The target is Regulator of microtubule dynamics protein 1 from Phytophthora.

Target sequence: MVSAEALQVDELNNDITFDRRELLNKLKEMHAAHPEDIGVIWRLTRACYDVSNLKATSDNEKKNLIYDAHDIIKKALDLTQDNAEVHNW

Starting nanobody, numbered sequentially along the chain: DVQLQASGGGSVQAGGSLRLSCVASQNLDSFYFMGWYRQVPGSQRERVALIFDWGTMYAGSVEGRFTISRDNAKNSIYLQMNNLKPEDSAVYYCRAISSGSYWGQGTQVTVSS

Modelled complex:
């Protein structure tokens, strides 16, 4: 079930004028509160990629955001698979 | 109810290529992401490739040889498998993830020396 908070995030995501870093920060808070929620996790990874693509984002921050997104999704996949293996990604 | 139908498996010699297809019963935008997994008898399923709106991820063992792609108009994802090795022999499954997780039927890939 998609939560009301997730739907509000999707409205903000569709608002091209809403700050992408604020959206990322909001999703970090949502993830902290709901660490196992797959809907929150993939939105968080999307937000990481969006911030990584901002022209103001330094090359070093872009690399860290991409690494964070990969790490987050890998952990989420482990939570959703009873028998999942973590392999070299 | 989501249905996924995988196809394109077969037998090939090492160094050969195959292309797997997976057709979903609904628009791919309804999923968070999709992917391909594989399983050898007696082992757990392992992730091969994932595809998102913003990118793709691959297992290290297949990177550079396999390419995941999607065609939203056909509600399909694909796995192009090049330079196949005997270690790639497995039953391959497509998966779609949303609030639930959905699996297709497997398609057998057999790579002989």
């Amino acid at each position: 079930m998609v939560s009301a908070e997730a739907l509000q995030v999707d409205e903000l995501n569709n608002d091209i004028t809403f700050d992408r870093r604020e959206l990322l920060n909001k999703l970090k808070e949502m993830h902290a509160a709901h660490p196992e929620d797959i809907g929150v996790i993939w939105r968080l990874t999307r937000a990481c990629y969006d911030v990584s693509n901002l022209k103001a984002t330094s090359d070093n921050e872009k690399k860290n955001l991409i690494y964070d997104a990969h790490d987050i999704i890998k952990k989420a996949l482990d939570l959703t698979q009873d028998n999942a293996e973590v392999h070299n990604w | 109810d989501v249905q996924l139908q995988a196809s394109g498996g077969g037998s090939v010699q090492a160094g050969g290529s195959l292309r797997l297809s997976c057709v979903a019963s609904q628009n791919l935008d309804s999923f968070y992401f999709m992917g391909w997994y594989r399983q050898v008898p007696g082992s757990q399923r392992e992730r091969v490739a994932l595809i998102f709106d913003w990118g793709t991820m691959y297992a290290g063992s297949v990177e550079g040889r396999f390419t995941i792609s999607r065609d939203n108009a056909k509600n399909s994802i694909y796995l192009q498998m090049n330079n196949l090795k005997p270690e790639d022999s497995a039953v391959y499954y497509c998966r779609a993830i949303s609030s639930g997780s959905y699996w297709g039927q497997g398609t057998q890939v057999t790579v002989s020396s």

All structures and binding effects described here are predicted by computation rather than measured in the laboratory.

## Step 1: F52->L

Binder F52, in CDR2, rests against target I73. Replacing it with leucine is predicted to stabilize the complex, and the variant becomes the parent. L52 only grazes target W42, T45 and I73, but binder W54 gains target A69 and H70, and binder F33 trades target L77 for I38. The smaller side chain may let these aromatic neighbours settle better.

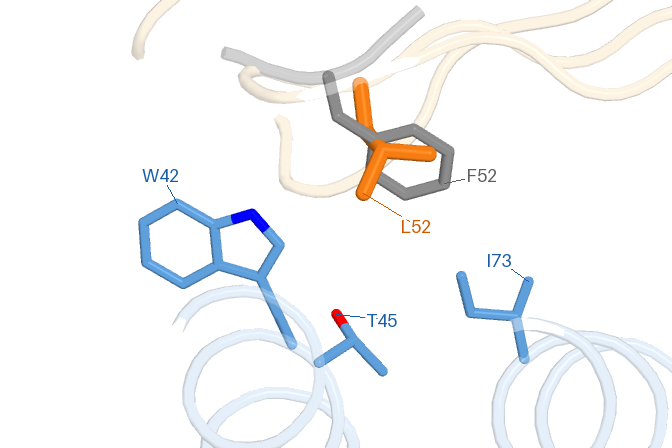
F52->L with target W42, T45 and I73, showing the old side chain in gray, the new in orange and target residues in blue. These views use one predicted model apiece and draw its polar contacts as dashes; the text counts only contacts that most of the models share.

## Step 2: L50->W

Tryptophan replaces L50, a CDR2 residue lying against target L77. Predicted affinity falls sharply, and the parent is kept. No reliable binding mode emerges, perhaps because the indole is too bulky for this space.

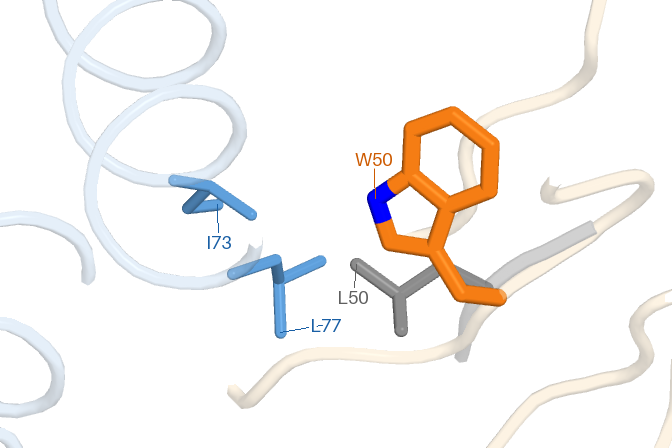
L50->W laid onto the parent's pose, with target I73 and L77.

## Step 3: L50->I

The same leucine on target L77 becomes isoleucine. The substitution is predicted to be neutral and is not adopted. I50 keeps the contact, suggesting that an aliphatic group of this size suffices.

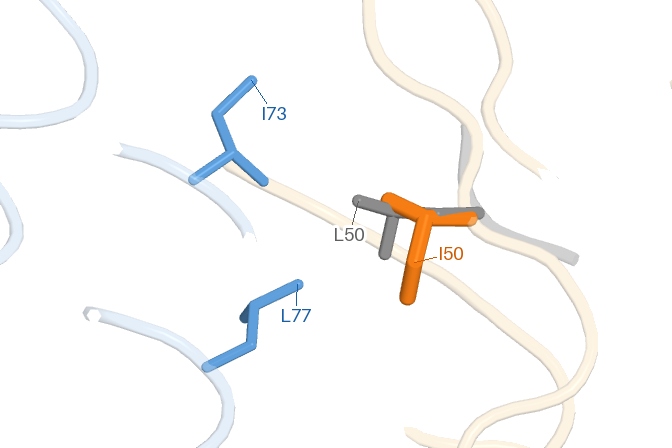
L50->I beside target I73 and L77.

## Step 4: W54->T

W54 in CDR2 hydrogen-bonds to target T45 and lies against T45, Y49, A69, H70 and I73. Threonine here is predicted to be strongly deleterious and is discarded. The nanobody cannot be placed with confidence, probably because so short a side chain cannot span this broad helical surface.

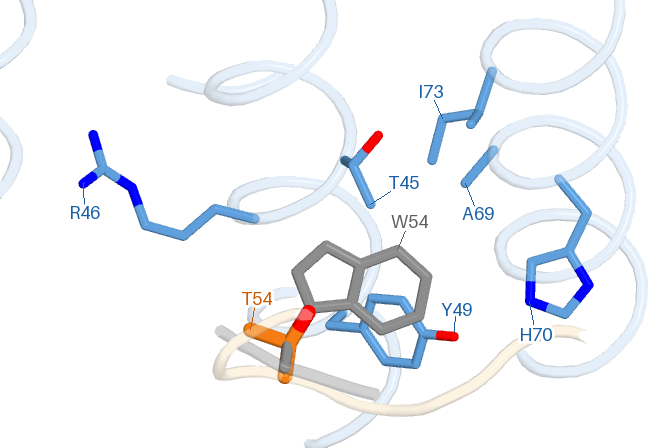
W54->T among target T45, R46, Y49, A69, H70 and I73.

## Step 5: F33->H

Histidine replaces F33 of CDR1, which contacts target I38, W42 and I73. This is predicted to destabilize the complex greatly, so F33 stays. No convincing pose is found; the polar imidazole presumably suits this hydrophobic patch poorly.

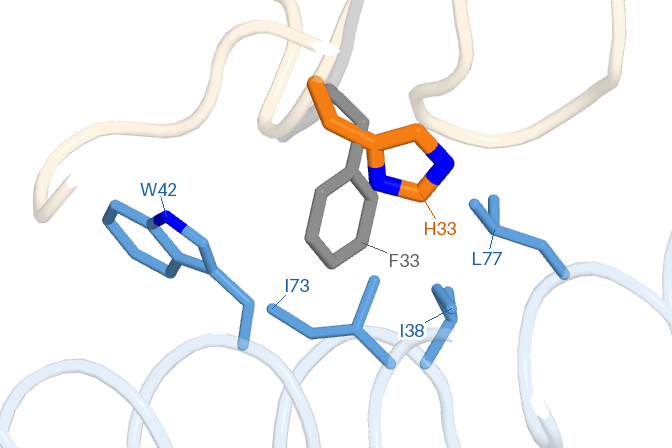
F33->H overlaid on the parent's pose, with target I38, W42, I73 and L77.

## Step 6: D53->K

D53 in CDR2 only brushes target W42. With lysine in its place, predicted affinity falls steeply and the variant is dropped. Its binding geometry is uncertain, and the faint original contact does not explain so large a loss.

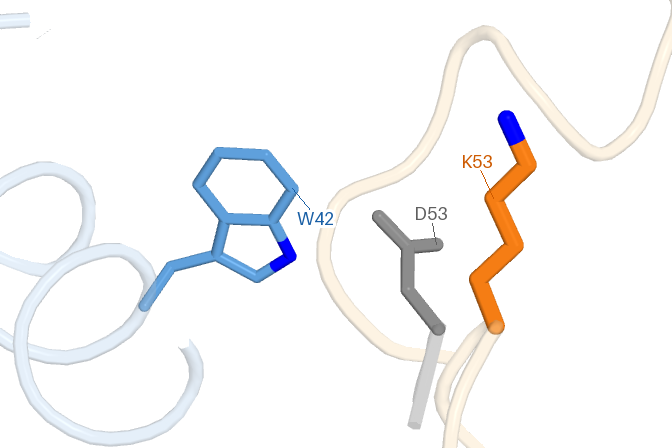
D53->K next to target W42.

## Step 7: D53->T

The same aspartate, at the edge of target W42, becomes threonine. The substitution is predicted to be deleterious, though less so than lysine, and D53 is retained. T53 makes no consistent target contact and the pose shifts. Both results suggest that aspartate helps through its charge or by shaping CDR2.

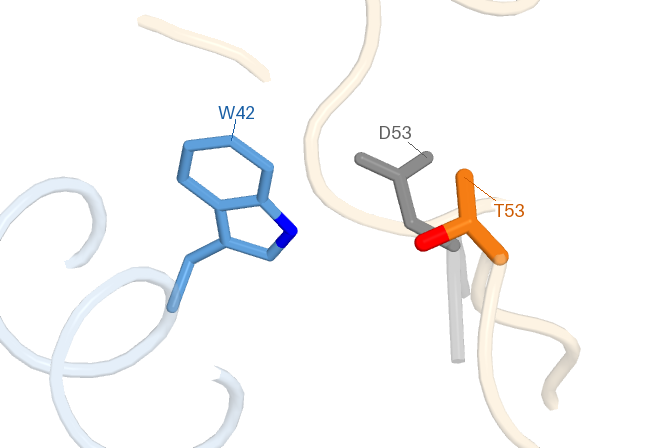
D53->T next to target W42.

## Step 8: I97->S

Serine replaces I97 of CDR3, which lightly touches target I38 and L77. Predicted affinity falls far below that of the parent, which stands. No dependable pose remains. Although its contacts are slight, isoleucine may shield the hydrophobic patch or support CDR3 in a way that a small polar residue cannot.

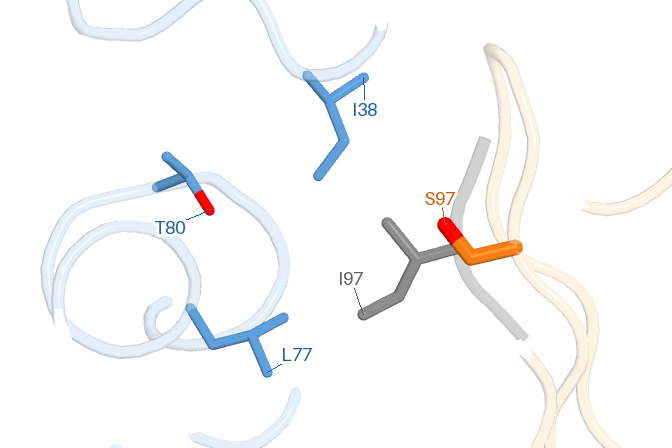
I97->S with target I38, L77 and T80.

## Step 9: Y32->R

Y32 in CDR1 covers target I38, G39 and W42. Arginine at this position is predicted to destabilize the complex and is not kept. R32 retains only W42 of those partners, suggesting that a flexible, charged chain covers this surface less well than a ring.

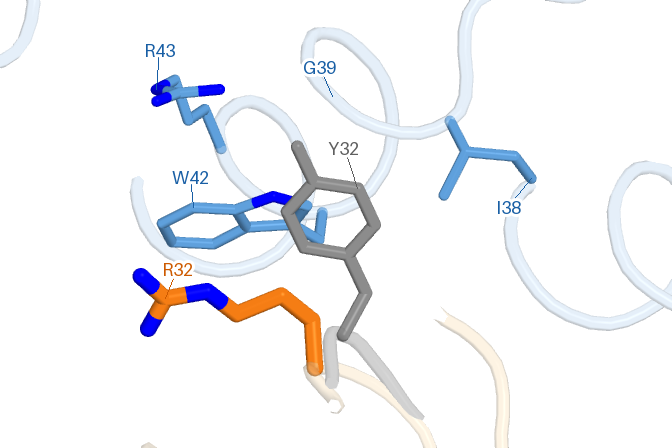
Y32->R against target I38, G39, W42 and R43.

## Step 10: Y32->N

Asparagine replaces the same tyrosine over target I38, G39 and W42. It is predicted to be severely deleterious, and the parent is unchanged. The model settles on no trustworthy arrangement, plausibly because a short amide offers little nonpolar surface.

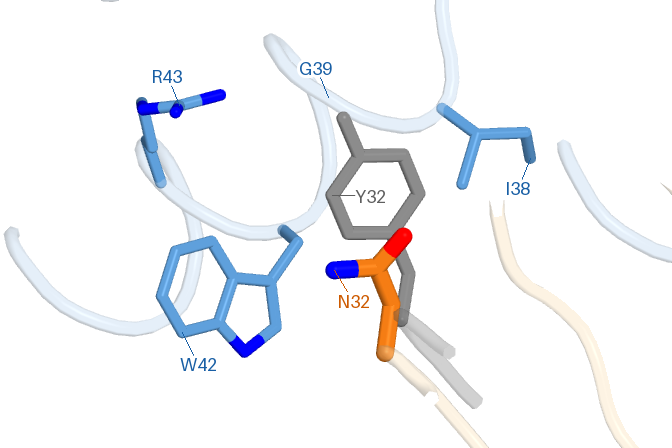
Y32->N against target I38, G39, W42 and R43.

## Step 11: M57->F and S98->H

M57 in CDR2, which contacts target H70 and I73, becomes phenylalanine, while S98 in CDR3, which grazes target I38, becomes histidine. Predicted affinity falls, and neither is carried forward. Both new residues keep their predecessors' partners, but binder W54 loses target H70. The rigid F57 might crowd W54, although the two substitutions cannot be judged separately.

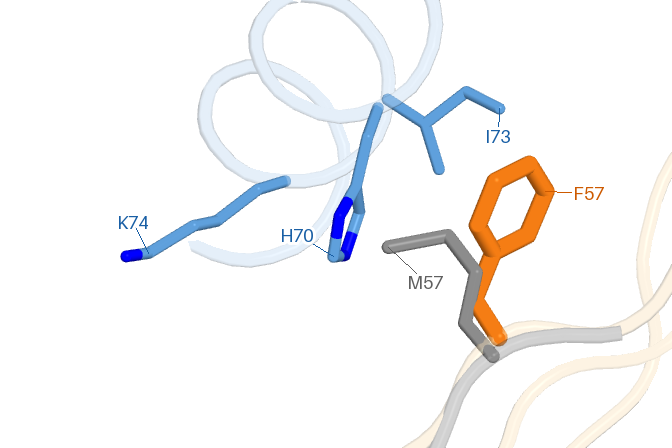
M57->F with target H70, I73 and K74.

## Step 12: L52->A and R95->P

Alanine replaces binder L52, which skims target W42, T45 and I73, and proline replaces R95 of CDR3, which skims target L77, T80, Q81 and D82. The pair is predicted to destabilize the complex severely and is rejected. No reliable pose results. Proline may distort the base of CDR3, alanine may leave a cavity, or both.

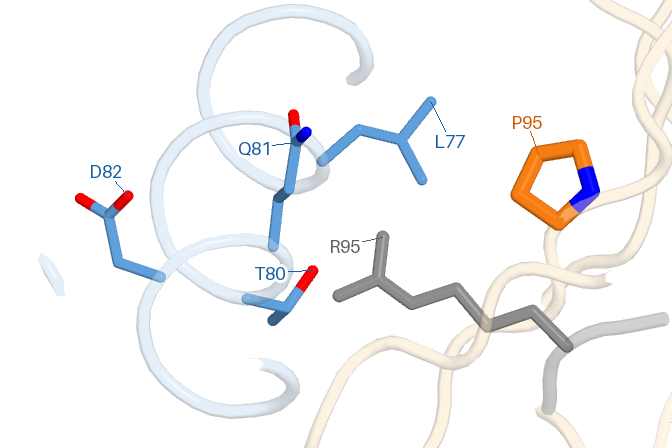
R95->P near target L77, T80, Q81 and D82.

## Step 13: R95->W

Binder R95, in marginal contact with target L77, T80, Q81 and D82, now becomes tryptophan. Predicted affinity rises, and this variant becomes the parent. W95 lies against target L77, while in the binder's framework Y37 gains packing and a hydrogen bond with target Q81, and Q44 meets target E85. The indole probably gives the leucine a better nonpolar partner and helps seat the framework.

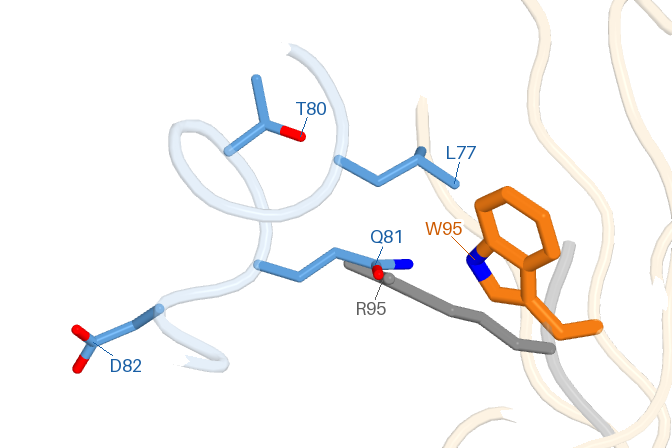
R95->W near target L77, T80, Q81 and D82.

## Step 14: L52->F and W54->F

Two CDR2 residues become phenylalanine: L52, now grazing target T45 and I73, and W54, resting on target T45, Y49, A69, H70 and I73. Together they are predicted to be beneficial, and both enter the parent. F52 engages target T45, Y49 and I73, F54 covers target W42, T45, R46 and Y49, and binder D53 closes on target W42. Neither substitution can be credited alone, but comparison with step 1 suggests that F52 may fit better beside a ring smaller than tryptophan's.

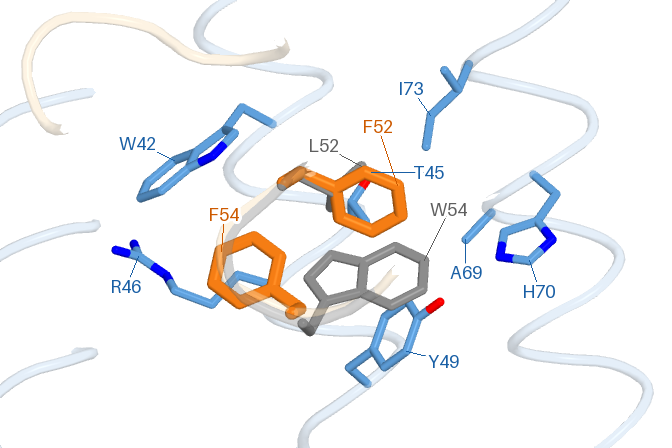
L52->F and W54->F among target W42, T45, R46, Y49, A69, H70 and I73.

## Step 15: S101->N

S101 in CDR3, which has no persistent target contact, becomes asparagine. Predicted affinity is essentially unchanged, so serine stays. N101 hydrogen-bonds to target Q81 and the backbone of T80, but such bonds may merely replace those made with water.

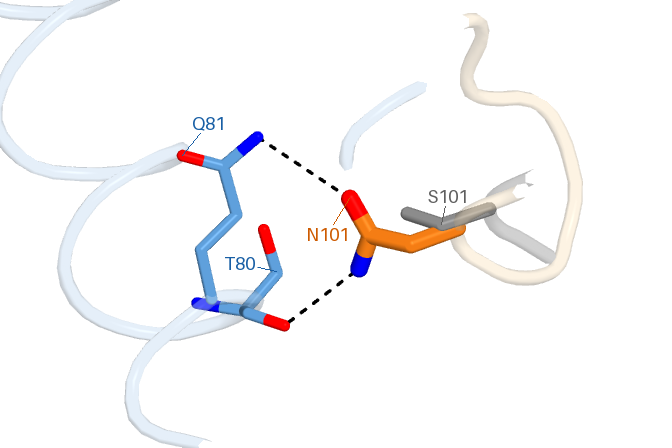
S101->N beside target T80 and Q81.

## Step 16: S99->R

Arginine replaces S99, another CDR3 residue without a regular target partner. The substitution is predicted to be neutral and is set aside. R99 also finds no lasting contact and probably faces solvent.

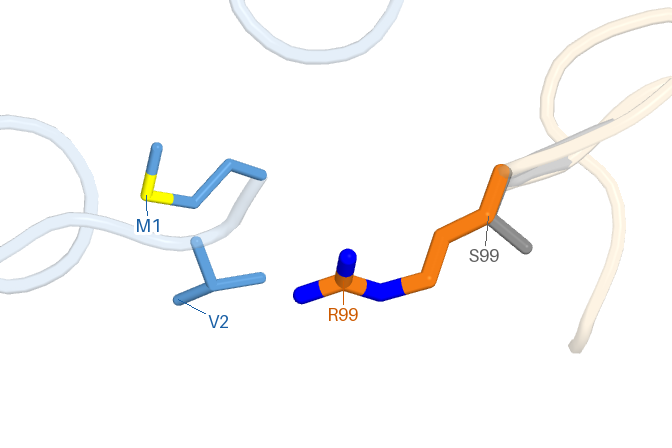
S99->R with target M1 and V2.

## Step 17: Y32->K

In this parent, binder Y32 covers target I38, G39 and W42 and makes a backbone hydrogen bond to W42. Lysine here is predicted to be strongly deleterious and is discarded. K32 touches only target W42, and the pose shifts: binder Y37 loses its bond to target Q81 and its contact with V86, and binder Q44 leaves target E85. The tyrosine ring thus appears to help orient the whole nanobody.

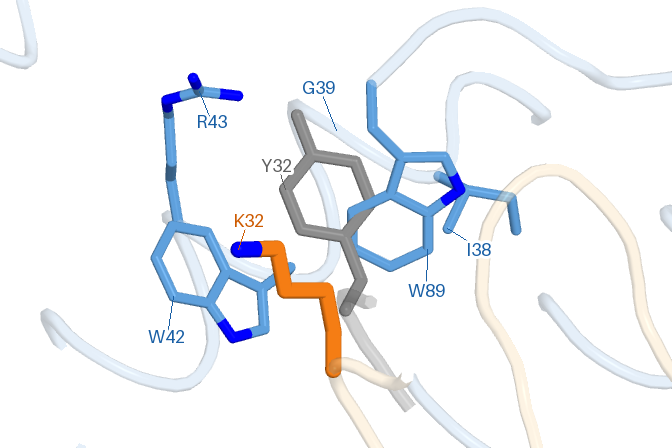
Y32->K with target I38, G39, W42, R43 and W89.

## Step 18: Y32->N

Asparagine is tried in the current parent, replacing the tyrosine on target I38, G39 and W42. Predicted affinity falls, and Y32 is kept. N32 still reaches target I38 and W42 but loses G39 and the backbone hydrogen bond. The penalty is milder than in step 10, possibly because the rest of the interface now holds the pose better.

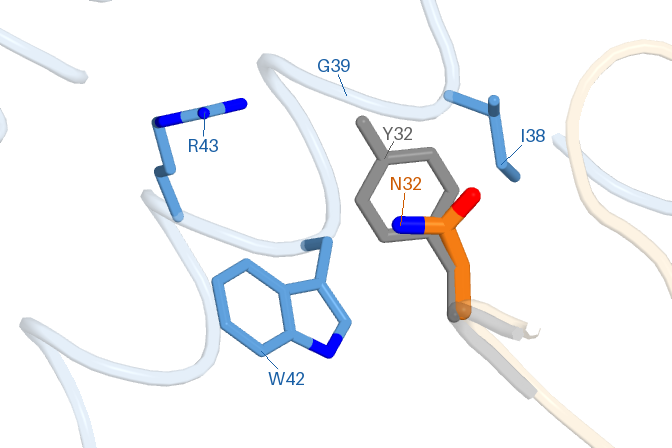
Y32->N beside target I38, G39, W42 and R43.

## What the target favors

The best design is the parent established in step 14. It differs from the start by W54->F and R95->W, position 52 having returned to phenylalanine. Its interface is modelled with confidence, and its complex is predicted to be far more stable than the starting one.

Final sequence: DVQLQASGGGSVQAGGSLRLSCVASQNLDSFYFMGWYRQVPGSQRERVALIFDFGTMYAGSVEGRFTISRDNAKNSIYLQMNNLKPEDSAVYYCWAISSGSYWGQGTQVTVSS

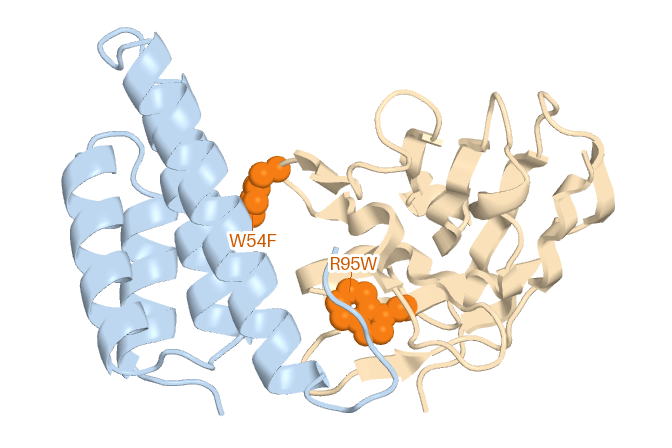
The whole final complex, with the target pale blue, the binder pale orange and side chains that differ from the start as orange spheres.

The predictions favor aromatic and aliphatic cover for the target's helices. Binder Y32 and F33 supply rings for target I38 and W42, with I97 adding a nonpolar contact to that isoleucine. Paired phenylalanines at binder 52 and 54 occupy the surface around target T45, Y49 and I73, and tryptophan at 95 covers target L77. Binder position 50 suits leucine or isoleucine, and M57 reaches target H70, I73, K74 and W89.

Most polar contacts come from the binder's framework, which no step alters. R47 forms a salt bridge with target D78, Y37 hydrogen-bonds to target Q81, and Q44 and R45 bond to the target loop from A84 to H87.

The predictions disfavor polar or charged replacements at binder 32, 33, 54 and 97, tryptophan at 50, and exchanging D53 for lysine or threonine, as well as the pairs M57->F with S98->H and L52->A with R95->P. Extra charge at 99 or hydrogen bonds at 101 bring no predicted gain, so the modelled preference is for well-fitted nonpolar side chains, each sized to suit its neighbours.